User: My target is a bacterial HPr domain-containing protein: MRKPSTKYCAKKTKSFKIVNNSGLHARAAAEFVKVAKKFPADIAVKKGALSVNGKSILAVLMLGAENGDTIEIEATGPKAEEALKHLEELIQAGFHE

My starting design is a 79-residue minibinder: SDESDESSGLVAELMELMKDDGPEVIALMREMGLSPEEFKEKFRQVVVRRVDPEYREAFLRRAEAWLDRVFRERLAAAG

A model of the two together, with the target as the first chain:
Amino acid sequence: MRKPSTKYCAKKTKSFKIVNNSGLHARAAAEFVKVAKKFPADIAVKKGALSVNGKSILAVLMLGAENGDTIEIEATGPKAEEALKHLEELIQAGFHE
Amino acid sequence: SDESDESSGLVAELMELMKDDGPEVIALMREMGLSPEEFKEKFRQVVVRRVDPEYREAFLRRAEAWLDRVFRERLAAAG
């Protein structure tokens, strides 16, 4: 068994269901982006075939995620797991709405 | 006083969050296979669905002007 290089394995992916009624509307998208920007890791947010930069407010809005949609978040780089944990908490709290 | 008009505060916050996202806009437009005008139309549709009526016009006006500048600077000059 070969121990992977941690710099190549600093990628974490999780899927989340959107639970707030308005989904990733303007205010929720702003909260998402503000959290994502706190971490050095690259953040990708995926819905269907579209993958967007999770640190870009316009890109997150364009994703069009609604209540009941499932999004996949991929964090790559330093503190990727911590970034996902904070984003998970925000999503599960319904973006505090 | 600025809390008396939360719509103005939200619009300003959104513009601040996106001010350095020019490269990401270009990348997204290309991924979606859209021209600049098609991208702006899609963005307008998103804003209509995702931004409350009270903020919609103000945000669109500012964001579309910003998008026009991004497209002018990054598609015509590449620098």

Where does it sit?

Advisor: Its helices cover a hydrophobic patch formed by target I57, L58, L61 and M62, bordered by polar residues such as K34, N53, S56 and E66. All structures and binding outcomes here are predictions, with no measurements behind them.

User: Binder L17, in helix 1, rests against target A30, K34 and I57, with a backbone hydrogen bond to K37. Would you expect L17W to destabilise the complex?

Advisor: Yes, the predicted destabilisation is large. Tryptophan keeps target K34 and I57 but loses A30 and K37, and the salt bridges from binder E6 and E13 disappear. The ring is probably too bulky to let the helix settle.

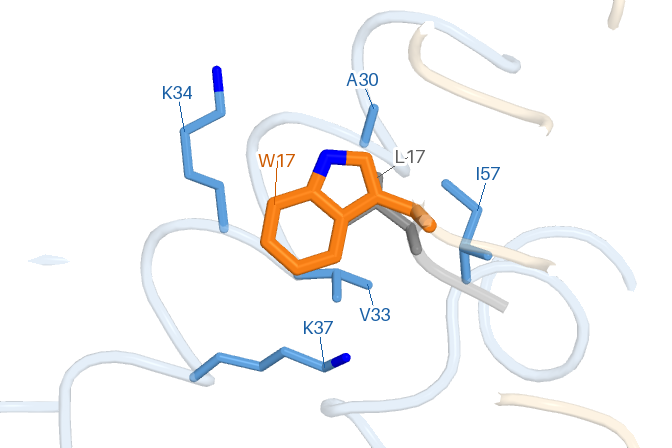
L17W beside target A30, K34, K37 and I57, with the old side chain gray, the new one orange and target residues blue. Throughout, dashed lines are the polar contacts of just the one model drawn; the text counts only contacts that most of the models share.

User: Binder L14 touches target I57, while E24 hydrogen-bonds to N53 and lies against S56. What do L14G and E24S together do to binding?

Advisor: Predicted binding becomes much weaker. Glycine only grazes target I57, and serine keeps N53 but loses S56. Reduced packing or a helix loosened by glycine could be responsible; the substitutions cannot be judged separately.

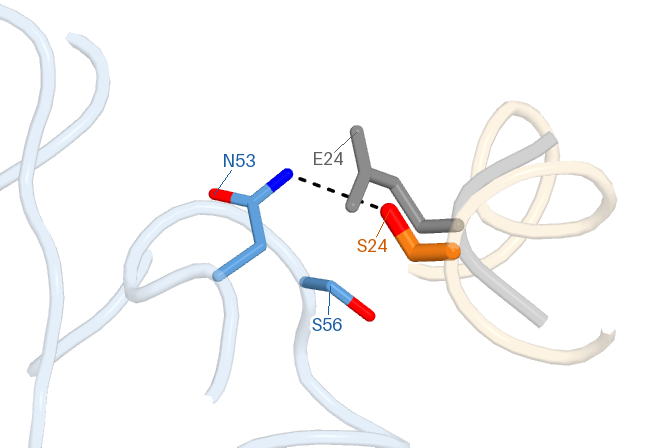
E24S with target N53 and S56.

User: Binder A27, in helix 2, has no consistent target contact. Is A27R an improvement?

Advisor: Yes, a predicted improvement, and it becomes the baseline. The long arginine reaches the backbone of target S51, in a strand. Binder D21 and E24 gain backbone hydrogen bonds too, although E6 loses its salt bridge. Helix 2 seems better anchored.

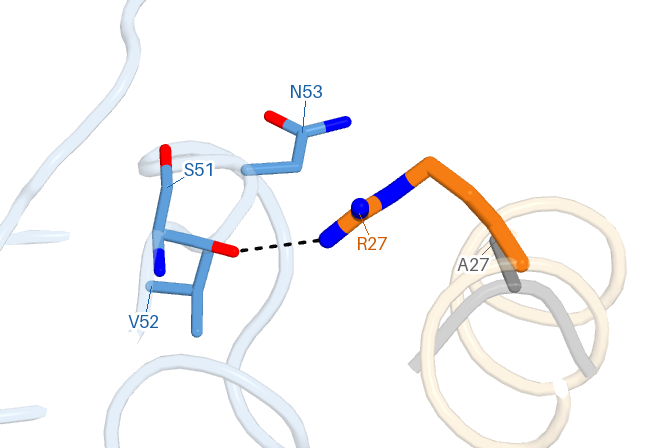
A27R near target S51, V52 and N53.

User: Binder R27 now holds target S51, and L28 nestles against V52, A59 and M62. Would R27G with L28E destabilise the complex?

Advisor: Yes, it is likely destabilised. Glycine gives up the hydrogen bond, and glutamate only brushes target A59. Removing an anchor and placing charge against a hydrophobic surface are both plausible costs.

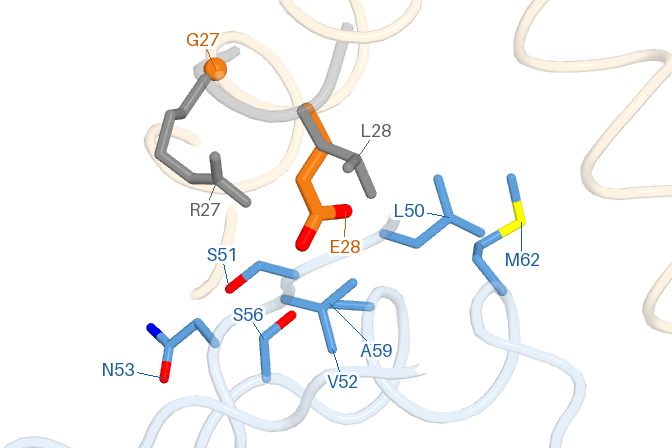
R27G and L28E facing target S51, V52, A59 and M62.

User: Binder M18 contacts target I57, and L67, in helix 4, contacts L58. How do M18I and L67K affect binding?

Advisor: Binding is expected to be far weaker. Isoleucine touches both target I57 and L58, but lysine leaves the interface, and binder F39 also loses L58. A charge may disturb this hydrophobic cluster, though M18I could contribute.

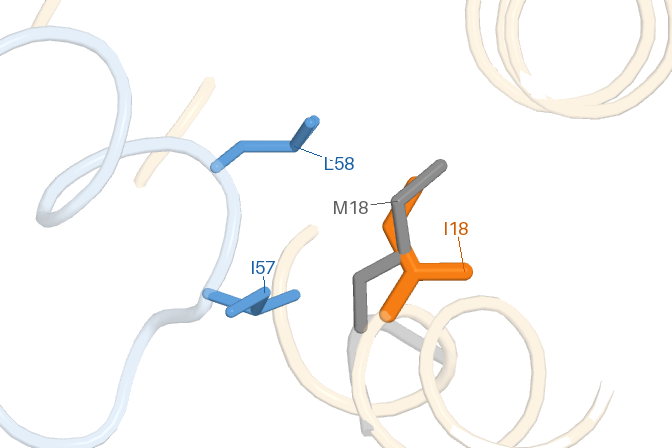
M18I with target I57 and L58.

User: Binder F43, in helix 3, lies on target L58 and M62. Does F43V improve on the baseline?

Advisor: No, they are predicted to be roughly equal. Valine retains both contacts, although binder V25, L28 and F39 each lose a contact with that patch. An aromatic ring appears unnecessary here.

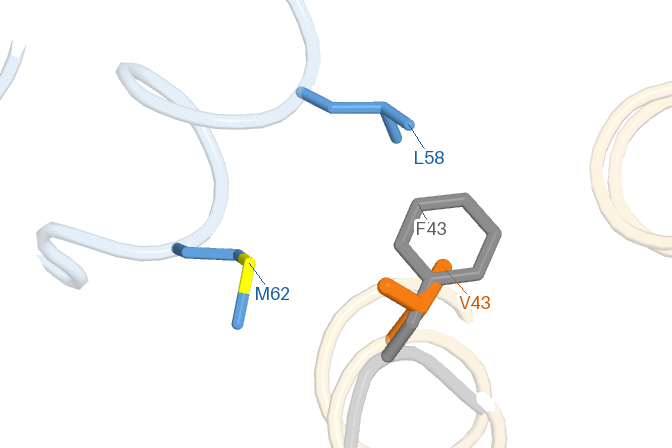
F43V against target L58 and M62.

User: Returning to binder L14, which touches target I57, would L14D alone destabilise the complex?

Advisor: Yes, lower stability is predicted. Aspartate still reaches target I57, but its short, charged side chain is probably a poor partner for isoleucine, and it also favors helices less than leucine does.

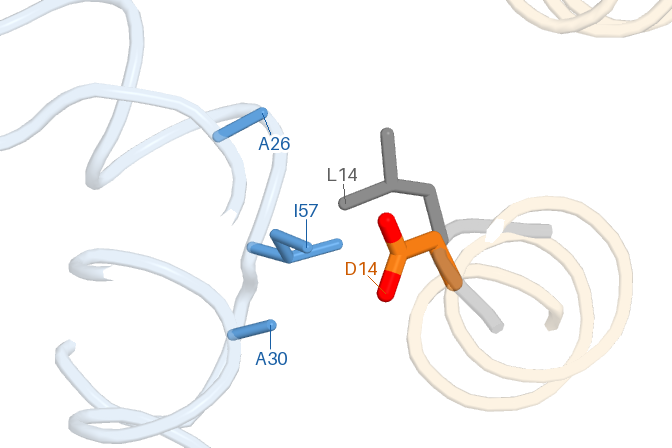
L14D near target A26, A30 and I57.

User: Binder E24 hydrogen-bonds to the backbone of target N53 and touches S56 and A59. What consequence does E24W have?

Advisor: Computed binding becomes much weaker. Tryptophan lies against target L58 and A59, abandoning N53 and S56, and binder R27 loses its bond to S51. The new hydrophobic contact apparently cannot replace those polar attachments.

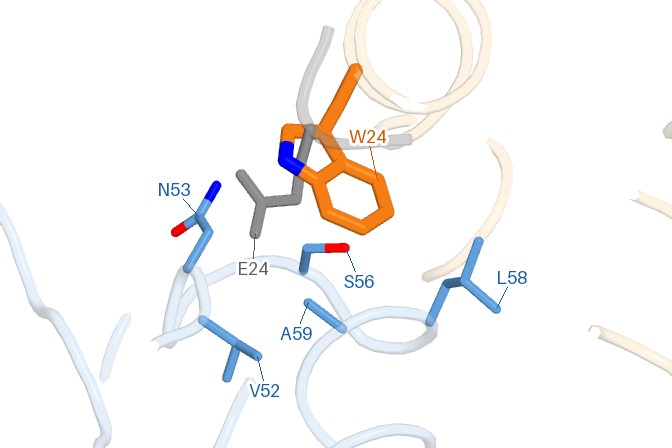
E24W among target N53, S56, L58 and A59.

User: Binder V46 touches target L61 and M62. Binder R50 forms a salt bridge with E66 and a backbone hydrogen bond with A26. Is V46T with R50Q an improvement?

Advisor: No, the prediction is about level. Threonine, similar in shape to valine, keeps both contacts. Glutamine retains the bond to target A26 and trades the salt bridge for a hydrogen bond to the H25 backbone, which may compensate.

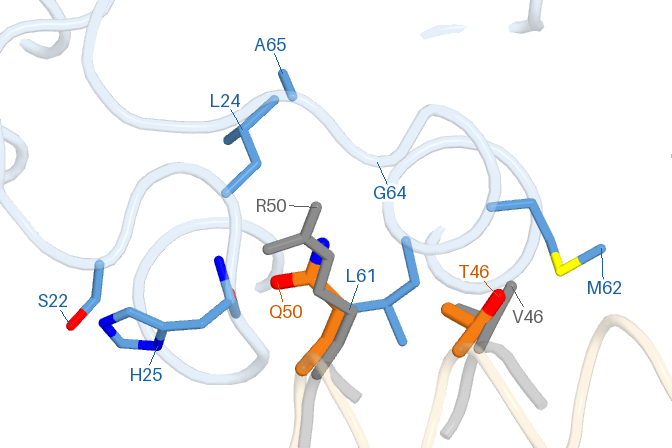
V46T and R50Q with target H25, L61 and M62.

User: Binder F39 and F43 both cover target L58 and M62. Would you expect F39L with F43Y to destabilise the complex?

Advisor: Yes, it is likely less stable. Tyrosine keeps both contacts, whereas leucine loses target L58 and scarcely reaches M62. Thinner packing at binder position 39 may be the cause, but the added hydroxyl cannot be excluded.

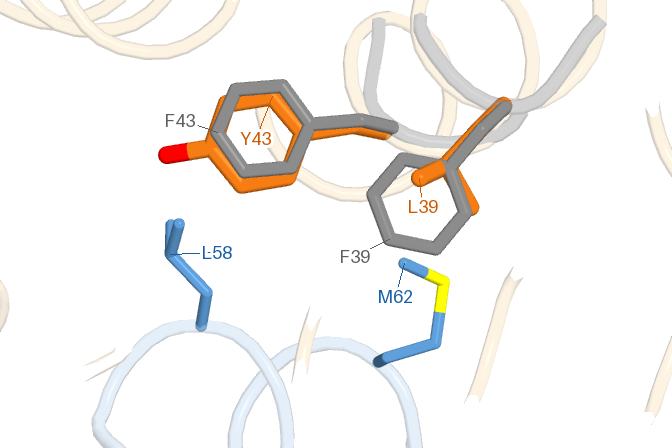
F39L and F43Y beside target L58 and M62.

User: Binder V46 sits against target L61 and M62. What does V46W do to binding?

Advisor: Predicted binding weakens. Tryptophan keeps only target M62, while binder L28 and F43 lose M62 and L67 loses L58. The large ring probably pushes its neighbours off the patch.

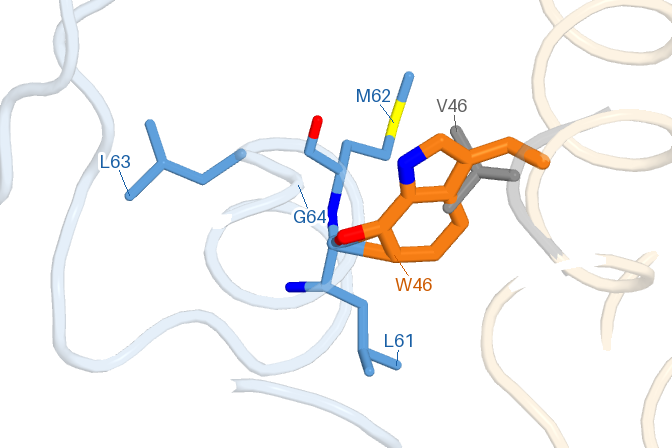
V46W near target L61 and M62.

User: Binder K42 touches target M62, and F43 touches L58 and M62. Does K42Y with F43M beat the baseline?

Advisor: No, they come out roughly equal in the predictions. Both contacts at position 43 survive, and tyrosine adds a hydrogen bond to the backbone of target M62. Packing lost by binder V25, L28 and F39 may offset that gain.

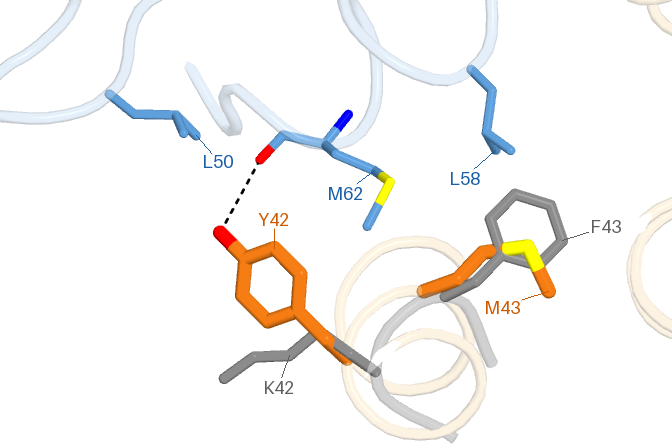
K42Y and F43M with target L58 and M62.

User: Binder D21 hydrogen-bonds to target S56 and the backbones of I57 and L58. Would D21H destabilise the complex?

Advisor: Yes, destabilisation is expected. Histidine still touches target S56 but swaps those bonds for one to the K55 backbone. Aspartate probably caps the start of the target helix, accepting hydrogen bonds from exposed backbone amides in a way histidine cannot match.

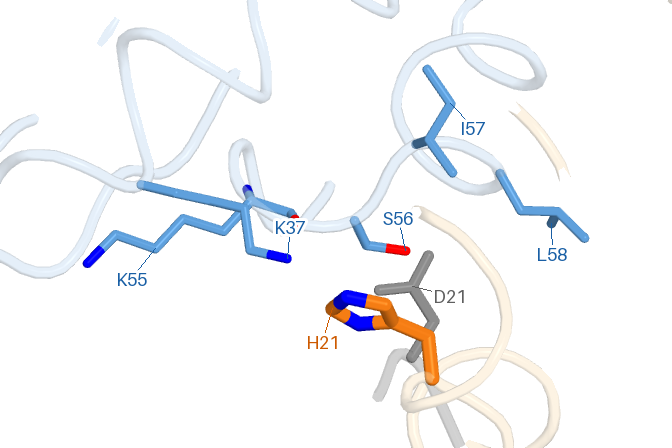
D21H near target K55, S56, I57 and L58.

User: Binder L67 contacts target L58. How does L67I change binding?

Advisor: Predicted binding is essentially unchanged. Isoleucine still meets target L58, though binder F59 loses L61. Similar size and hydrophobicity seem sufficient here.

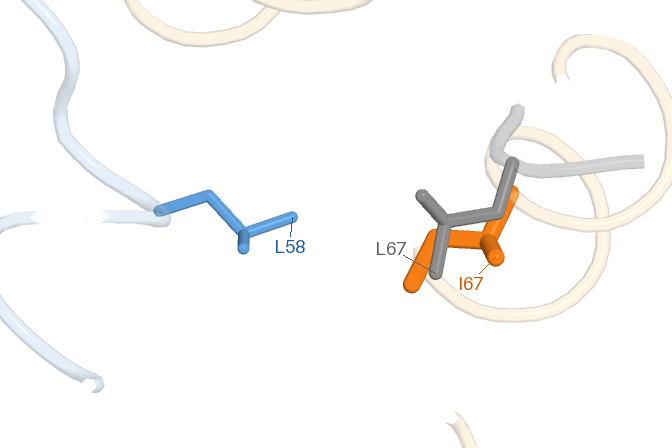
L67I beside target L58.

User: Binder L14 touches target I57, and F43 covers L58 and M62. Is L14K with F43L an improvement?

Advisor: No, it is predicted to roughly match the baseline. Leucine keeps both contacts, and lysine lies along target A26, A30 and I57. Its long hydrocarbon stem may supply packing that aspartate could not, while keeping the charge exposed.

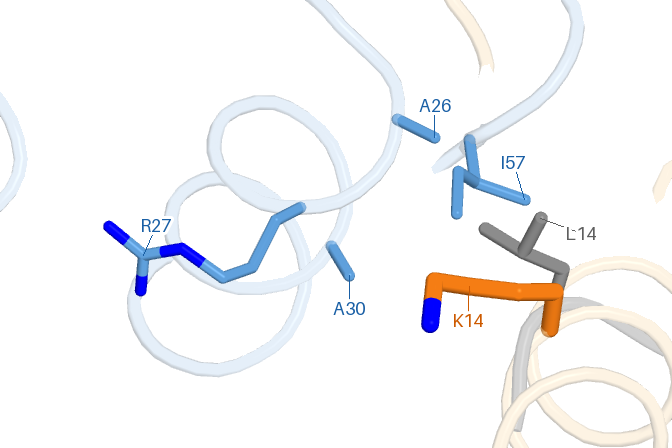
L14K with target A26, A30 and I57.

User: Binder L10 rests on target R27, and binder W66 on target L58. Would L10Y with W66F destabilise the complex?

Advisor: No, the complex is likely stabilised, and this variant becomes the baseline. Tyrosine stays against target R27 and adds a hydrogen bond to its backbone, while phenylalanine only skims L58. The new bond is a plausible reason, but neither substitution is tested alone.

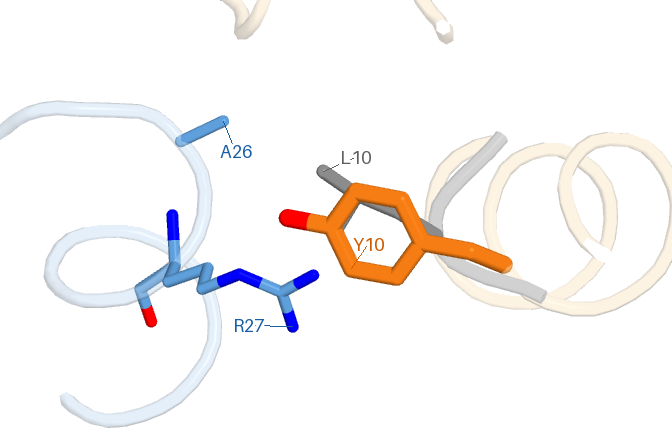
L10Y beside target A26 and R27.

User: In this baseline, binder D21 still bonds to target S56, I57 and L58, and F43 covers L58 and M62. What do D21Y and F43V do together?

Advisor: Modelled binding becomes far weaker. Tyrosine touches target N53, K55 and S56 but hydrogen-bonds only to the K55 backbone, and valine keeps only M62. Since F43V alone is neutral in the previous baseline, losing the aspartate is the likelier cause.

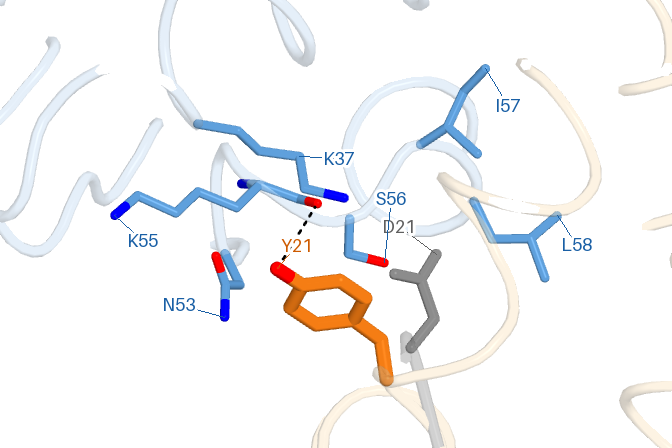
D21Y among target N53, K55, S56, I57 and L58.

User: Which design is best overall?

Advisor: The one carrying A27R, L10Y and W66F, which is predicted to be far better than the start, with a confidently modelled interface: SDESDESSGYVAELMELMKDDGPEVIRLMREMGLSPEEFKEKFRQVVVRRVDPEYREAFLRRAEAFLDRVFRERLAAAG

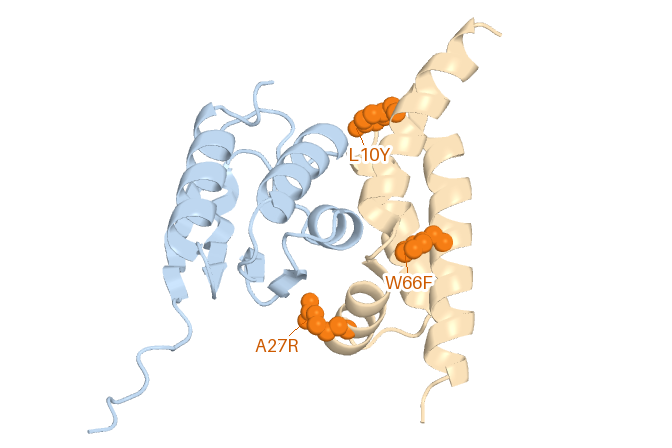
The final complex, with the target pale blue, the binder pale orange and side chains that differ from the start as orange spheres.

User: So what does this target want from a binder?

Advisor: The predictions favor close hydrophobic packing over target I57, L58, L61 and M62, held by hydrogen bonds around the edge. On the binder, that means leucine at 17, a compact residue at 46, and hydrophobic side chains at 28, 39 and 67, although the setbacks at those three come from paired substitutions. Position 43 accepts valine, leucine or methionine, and position 14 seems to need a side chain long enough to pack.

For polar anchors, the predictions favor binder D21 at the start of the target helix, E24 by target N53, and R27 reaching the S51 backbone. Binder Y10, bonded to target R27, is favored in combination with F66. The salt bridge from binder R50 appears replaceable.

They argue against tryptophan at binder positions 17, 24 and 46, rings in place of D21, and aspartate at 14. More tentatively, they also disfavor charges at 28 or 67 and glycine in the contacting helices.